Substitutions in a minibinder against a DUF91 domain-containing protein

The target was a DUF91 domain-containing protein from Gammaproteobacteria.

Target sequence: MISILMGVEIDLEVLTDKGRIDGVLALEDKIYLIEFKYGKAGTKMDSLTKQAIKQIQTKNYGERFLNESRPRLLLGVGFVEKEIGYKLITDS

Starting binder sequence: DETTDRYEFISDDGERFEIEVAVVGDRDVVVLALPQPDGTMDVLLVDRARREPLRAARLDAAELRRAGRATLRFDVRDPDGRRLPVTVTIRVVR

The two are predicted to dock like this:
């Protein structure tokens, strides 16, 4: 159950996870391909997110998406101390 | 035990959010706020230590910016069926 507790009501659509395998999050209208990179203090966030994207691009999904009509979005997530950043691009 | 974590999140378009995540349980939950071209925002809950997406929700980004904040409650379940309540507060930073 998901509920909204706020002074102004915002429309919320609950997105059911249809399956999760090796950084794949499949939603009804799109598929996120996700990779995480962790850096020490001083590491540039842009470097981590670019590395995460590169890793997604080199992953071999085989024929998993051969007949898939939903767009795939590449989501590279970086963590440095308490800072979180991401890079999101559409798979061409 | 309940844990609470607070951090700032900078979206791909440079917009800043303060995010507070309260979790009942021993999971390190992180929230990604992902504005979309169609004016929605995908909110992804991720277990940081396990590198595992947990849940997703979608909200209207313009409504969030107008209201200044949103509070979302997720009743997540772990693989053994235990409840993992997660409360997320997203606040627009000016």
């Amino acid at each position: 159950m998901i509920s909204i507790l706020m002074g102004v009501e915002i429309d919320l659509e609950v997105l059911t996870d249809k399956g999760r395998i090796d950084g794949v999050l499949a939603l009804e209208d799109k598929i996120y391909l996700i990779e995480f990179k962790y850096g020490k203090a001083g590491t540039k966030m842009d470097s981590l997110t670019k590395q995460a994207i590169k890793q997604i691009q080199t992953k071999n999904y085989g024929e998993r998406f051969l007949n898939e009509s939903r767009p795939r979005l590449l989501l590279g997530v970086g963590f440095v101390e308490k800072e979180i950043g991401y890079k999101l691009i559409t798979d061409s | 035990d309940e844990t609470t974590d607070r951090y700032e999140f900078i979206s791909d378009d440079g917009e800043r959010f303060e995010i507070e995540v309260a979790v009942v349980g021993d999971r390190d939950v992180v929230v990604l706020a992902l504005p979309q071209p169609d004016g929605t925002m995908d909110v992804l809950l991720v277990d940081r230590a396990r590198r595992e997406p947990l849940r997703a929700a979608r909200l209207d980004a313009a409504e969030l910016r107008r209201a200044g904040r949103a509070t979302l409650r997720f009743d997540v379940r772990d693989p053994d069926g235990r409840r993992l309540p997660v409360t997320v507060t997203i606040r627009v930073v000016r």

All structures and binding effects described here were computed, and none was measured experimentally.

1. Predicted affinity for the target after A57E and R69K was reduced, and the starting design remained the parent. Binder position 57, in strand 5, only grazed target E13 and L15 with either side chain, while position 69 lost its faint contact with target M6 and I10. In binder strand 6, T71 and R73 lost their backbone pairing with target L5 and S3. That loosening may explain the result, but could not be assigned to either substitution.

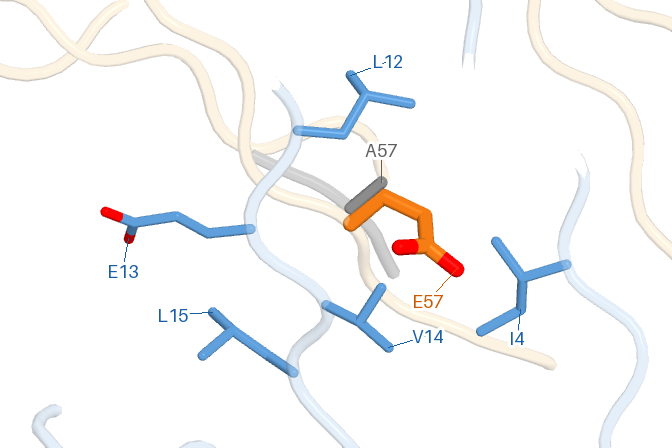
Binder A57E, with the old side chain in gray, the new one in orange, and target I4, L12, E13, V14 and L15 in blue. Each close-up shows one of several predicted models, with close polar atoms joined by dashes; some don't hold up in repeat predictions, and the text doesn't count them.

2. Together, E52S, L72I and D75E were roughly binding-neutral in the prediction and were not retained. The binder gave up the E52 salt bridge to target R20 and the D75 backbone pairing with target M1, while position 72 moved its packing from target L12 to I4. Neither polar contact therefore appeared essential.

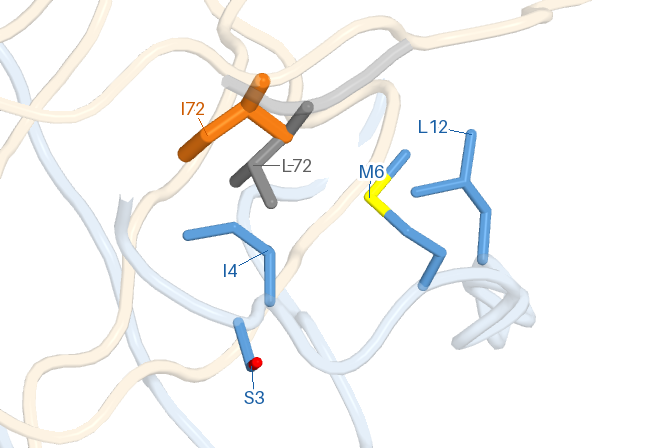
Binder L72I with target S3, I4, M6 and L12.

3. When binding was assessed for the A33L and L84I mutant, it was predicted to bind more strongly than the parent, which it replaced. Binder position 33, in strand 3, remained at the fringe of target Y86, and binder position 84 had no persistent target contact before or after. The backbone of binder L54 gained a hydrogen bond to target R20, but contacts at the substituted sites did not explain the improvement.

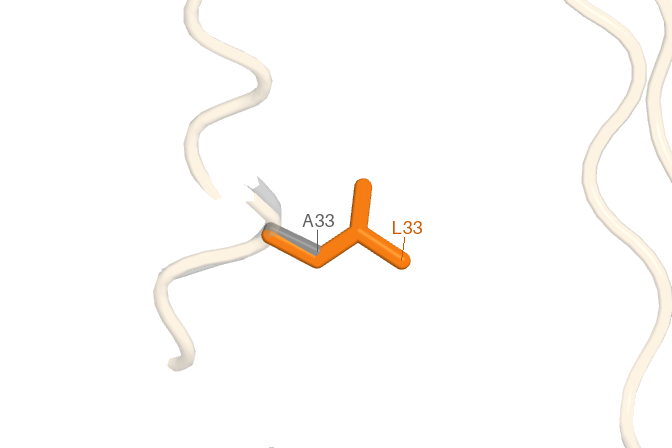
Binder A33L, with no target residue near enough to be drawn.

4. Following L32V, R69F and D75Y, the binder was predicted to bind more weakly, and the parent was kept. Binder V32 still lay against target V77 and also reached Y86. Binder F69 met target M1, while position 75 lost its backbone bond to that residue. The binder shifted, and its strand 5 lost contacts with target R20 and L15, which may have outweighed the new packing.

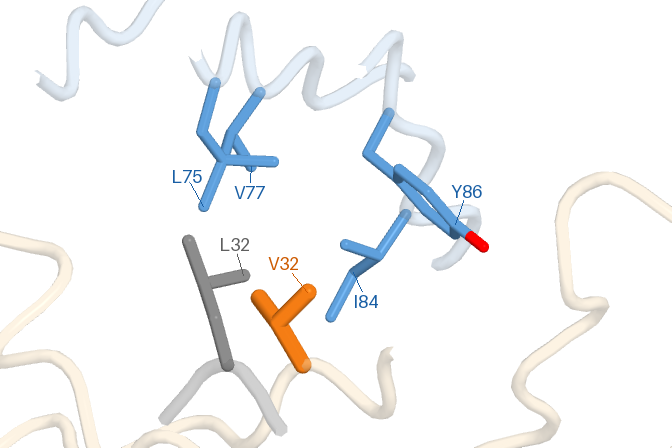
Binder L32V with target L75, V77, I84 and Y86.

5. Judged against the parent, L64T conferred diminished predicted binding and was dropped. In the binder's helix, L64 had rested against target I10, whereas the smaller, polar threonine only brushed target M6. The binder moved, and its strand 5 again lost contacts with target R20 and L15. The leucine probably served as a hydrophobic anchor on the target's N-terminal loop.

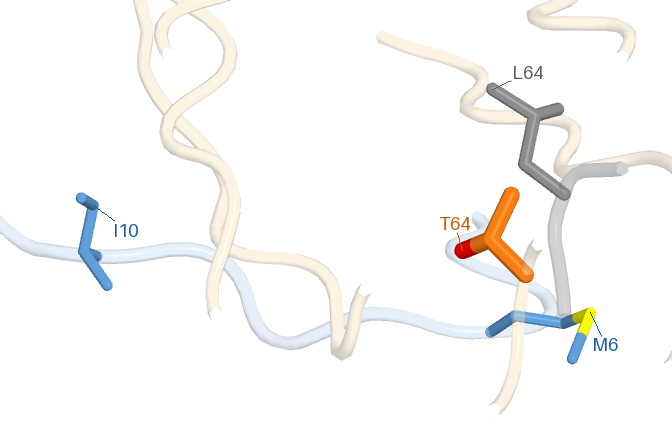
Binder L64T with target M6 and I10.

6. Computed affinity after D12V and R48P, both in binder loops, was greatly reduced, so neither was kept. Binder V12 still touched target Y86 but lacked the backbone hydrogen bond to it. Binder P48 preserved the backbone bond to target Y38 but lost the packing that the long arginine side chain had made with target Y38 and F79. The bond from binder L54 to target R20 also disappeared. Either substitution, or both, could have been responsible.

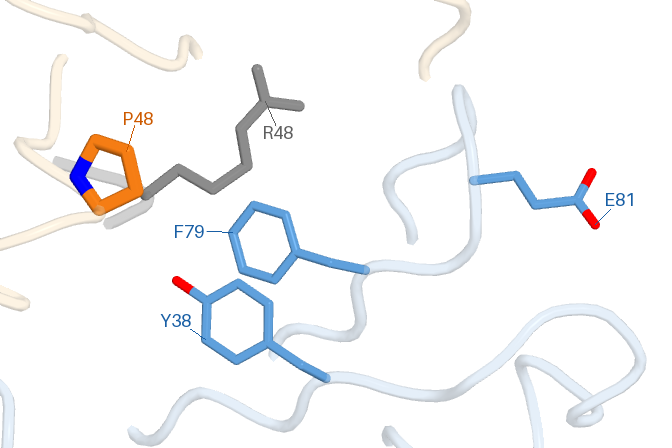
Binder R48P with target Y38, F79 and E81.

7. Assessed for binding to the target, the A57R mutant was predicted to bind less strongly than the parent and was discarded. Where alanine had made only glancing contacts, arginine formed a salt bridge with target E9. However, the pose changed, binder R58 lost its backbone pairing with target E13, and binder A56 and R58 stopped packing against target L15. Taken with the mutant containing A57E, this suggested that a small residue suited the site better than a long one of either charge.

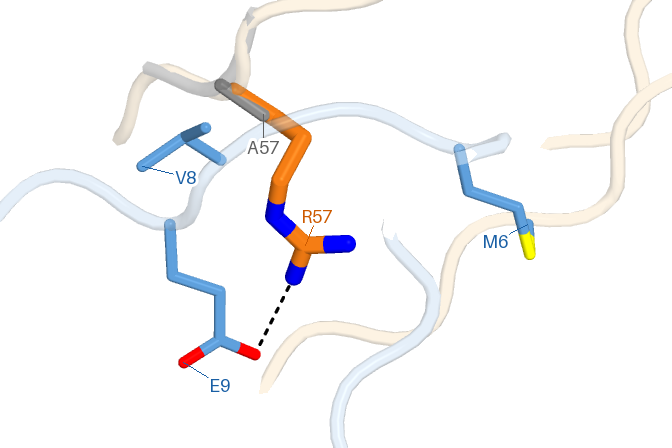
Binder A57R with target M6, V8 and E9, the old binder superposed on the new pose.

8. Following R55F, the binder bound more weakly in the model, and the parent stood. Binder R55, in strand 5, had lain loosely beside target M1, I2, V14, L15 and D17, while phenylalanine found no lasting partner. Binder E63 also lost its hydrogen bond to the backbone of target D11, although their like charges moved apart. Arginine may have suited the nearby acidic target D17, but the contacts offered no firm explanation.

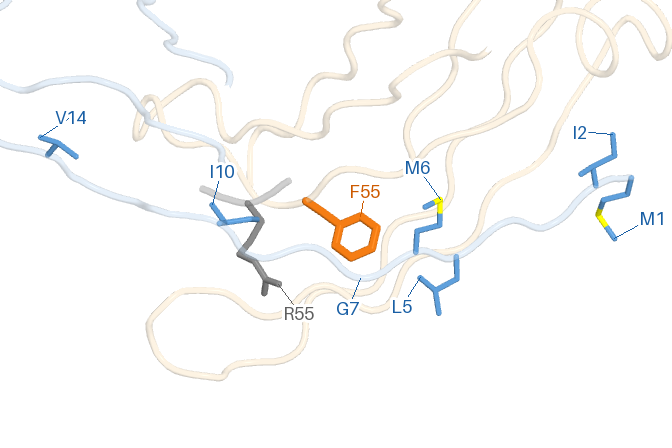
Binder R55F with target M1, I2, L5, M6, I10 and V14.

9. Relative to the parent, Y7F conferred weaker predicted binding and was not carried forward. Both rings packed against target I84 from binder strand 1. Elsewhere, binder D12 lost its hydrogen bond and packing with target Y86, and binder E63 came away from target I10. The local contacts did not reveal why removing the hydroxyl mattered.

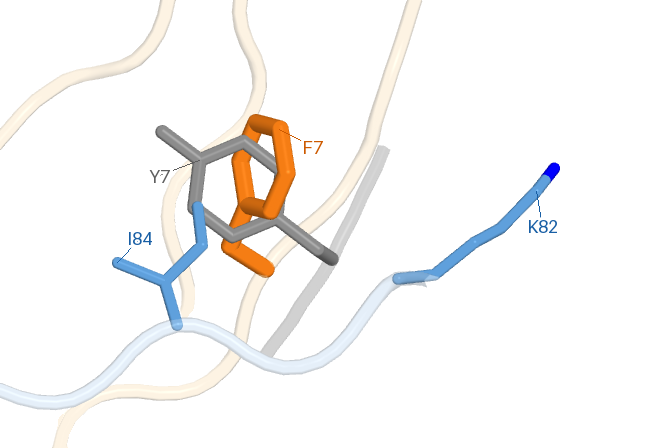
Binder Y7F with target K82 and I84.

10. Predicted affinity after E8L was improved, and this mutant became the parent. Binder E8 had made no stable target contact, whereas L8 lay against target E83 and paired its backbone with target K82 and I84. Binder I10 also gained a backbone bond to target I84, and binder Y7 and F9 added packing. Removing a negative charge near target E83 plausibly let the two strands pair. This apparently outweighed the loss of hydrogen bonds from binder D12 and E63 to target Y86 and D11, respectively.

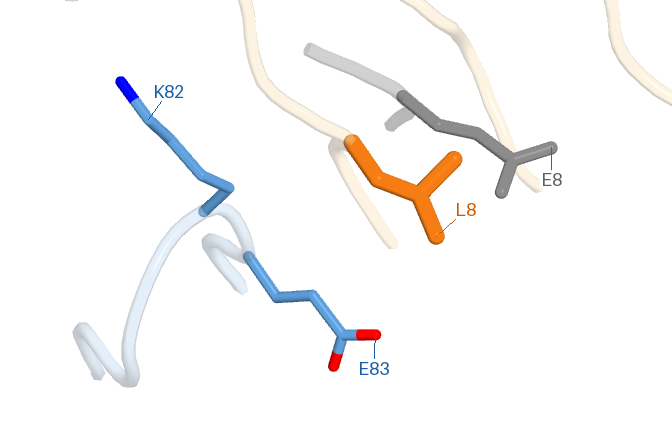
Binder E8L with target K82 and E83.

11. A56L was a predicted loss for binding and was set aside. Binder A56 had paired its backbone with target L15 and fitted against target L15 and L27, but leucine kept only the L27 contact. In the altered pose, binder R51 gained a salt bridge to target D22, while packing with target Y32 and a hydrogen bond to target Y38 were lost. The larger side chain probably could not fit without prying the backbones apart.

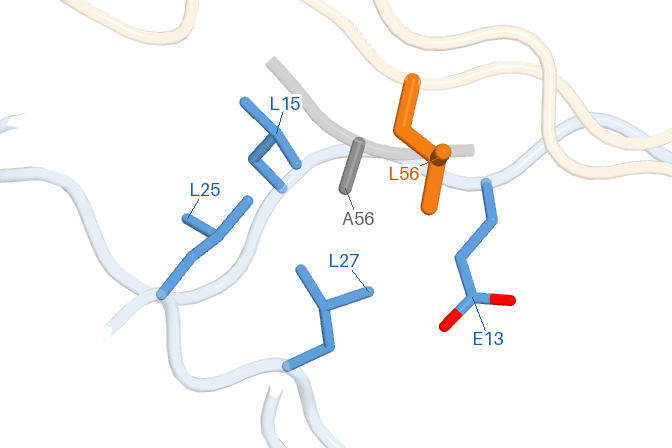
Binder A56L with target E13, L15, L25 and L27.

12. The mutant carrying L44W and A70V was predicted to bind about as strongly as the parent, which stayed in place. In binder strand 4, tryptophan kept leucine's contacts with target L25 and Y32 and added I21, while binder position 70 exchanged target I10 for M6. As the binder repositioned, its D12 gained a salt bridge to target K87 and its D42 lost one to target K30. Gains and losses seemed to cancel.

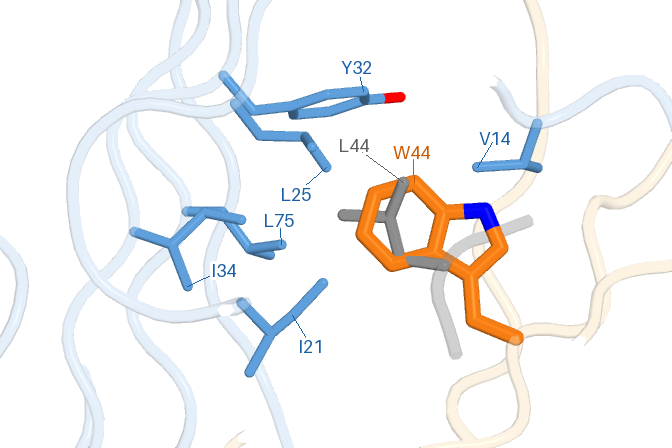
Binder L44W with target I21, L25, Y32 and I34.

13. Following F9L, I10L and R51L, the binder was predicted to bind more strongly, and all three passed into the new parent. Binder L9 preserved the packing with target I84 and Y86. Binder L10 reached target M45 and extended the backbone pairing from target I84 to Y86, while binder L51 lay against target Y38 as well as F36. Binder D12 and L33 gained hydrogen bonds to target L88 and Y86, respectively, though some packing was lost elsewhere. Longer strand pairing and nonpolar cover for the aromatic rings were both plausible causes, but no substitution was tested alone.

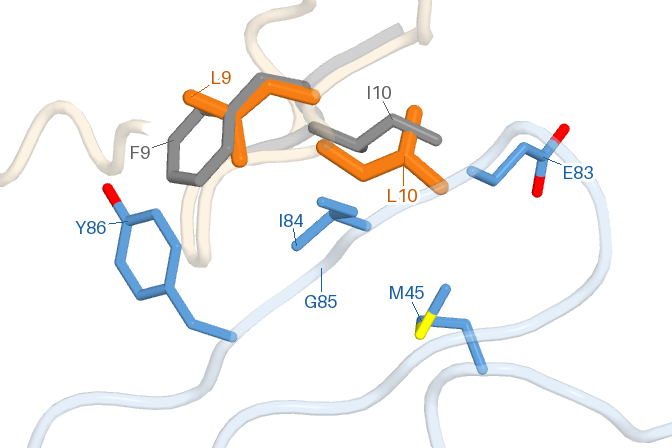
Binder I10L and F9L with target M45, E83, I84, G85 and Y86.

14. Judged against the parent, D12L, L34R and A70L conferred greatly diminished predicted binding and were rejected. The mutant could not be placed reliably on the target, so its contacts were unknown. In the parent, binder D12 formed a salt bridge with target K87, binder L34 sat among target Y32, L75 and Y86, and binder A70 touched target L5. Removing the salt bridge or putting a charge into that hydrophobic patch could each have been costly.

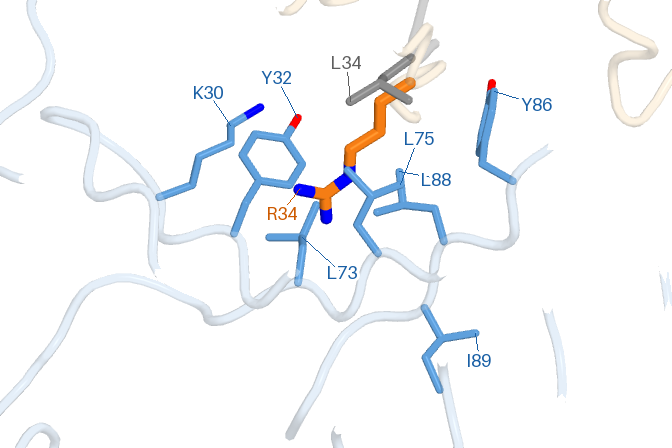
Binder L34R, superposed on the parent's pose, with target K30, Y32, L75, Y86 and L88.

15. Modelled affinity after L34F, V46W and L59V was sharply reduced, leaving the parent unchanged. Binder F34 added target L88 to its contacts, and binder W46 spread from target F36 to G23, L25 and I34. Binder position 59 left target L12 for M6 and G7. The pose shifted, separating binder V30 from target I84 and breaking the bond from binder D12 to target L88. The bulkier rings may have displaced the binder despite their added contacts, although L59V could also have contributed.

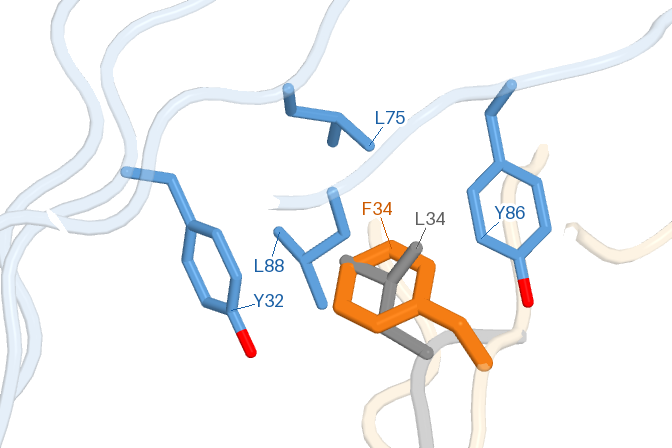
Binder L34F with target Y32, L75, Y86 and L88.

16. D75P was predicted to be essentially binding-neutral and was not adopted. In this parent, binder D75 in strand 6 had no consistent target contact. Proline touched target V14, and binder A70 gained contact with target I10, without evident benefit. As in the mutant containing D75E, this position seemed to contribute little.

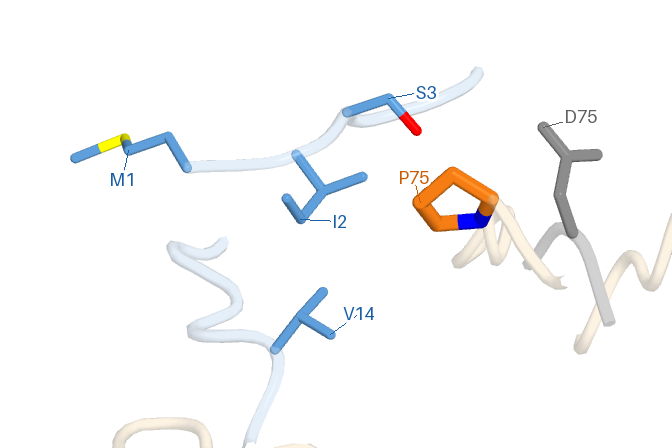
Binder D75P with target M1, I2, S3 and V14.

The best design was mutant 13, which carried E8L, F9L, I10L, A33L, R51L and L84I. Its predicted binding was far better than that of the starting design, and its interface was modelled with confidence.

Final binder sequence: DETTDRYLLLSDDGERFEIEVAVVGDRDVVVLLLPQPDGTMDVLLVDRARLEPLRAARLDAAELRRAGRATLRFDVRDPDGRRIPVTVTIRVVR

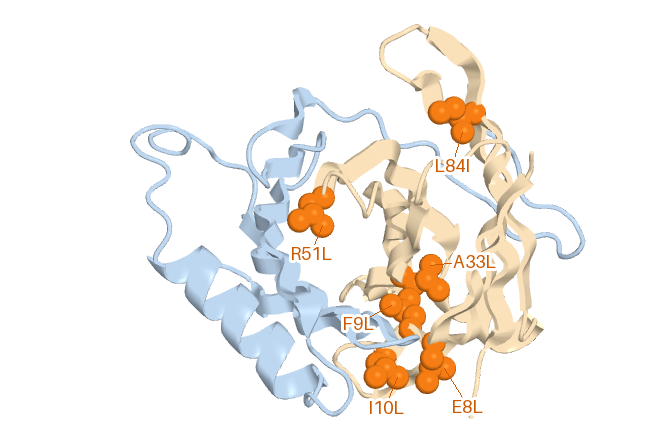
The final complex, with the target in pale blue, the binder in pale orange and the side chains that differ from the start as orange spheres.

The predictions favored a binder that paired its backbone with two stretches of the target. Binder strand 1 ran along target K82 to Y86, with leucine preferred to glutamate at position 8 and tyrosine to phenylalanine at position 7. Binder strand 5 paired with target E13 and L15 and fared best with small alanines at 56 and 57 and arginine at 55. Leucines at binder positions 9, 10 and 51 were favored as a group, as were A33L and L84I as a pair.

The favored design also set aliphatic binder L32, L34, L44 and V46 against the target's hydrophobic sheet, and binder L64 against target I10. At the edges, binder D12 formed a salt bridge with target K87 and binder R48 packed against target F79, though both were varied only in combinations. The predictions argued against enlarging binder positions 56 or 57 or placing a small polar residue at 64 and, less certainly, against a hydrophobic residue at 12, charge at 34, aromatic bulk at 34 and 46, or proline at 48. New side-chain contacts did not compensate when backbone pairing with target E13 or L15 was lost.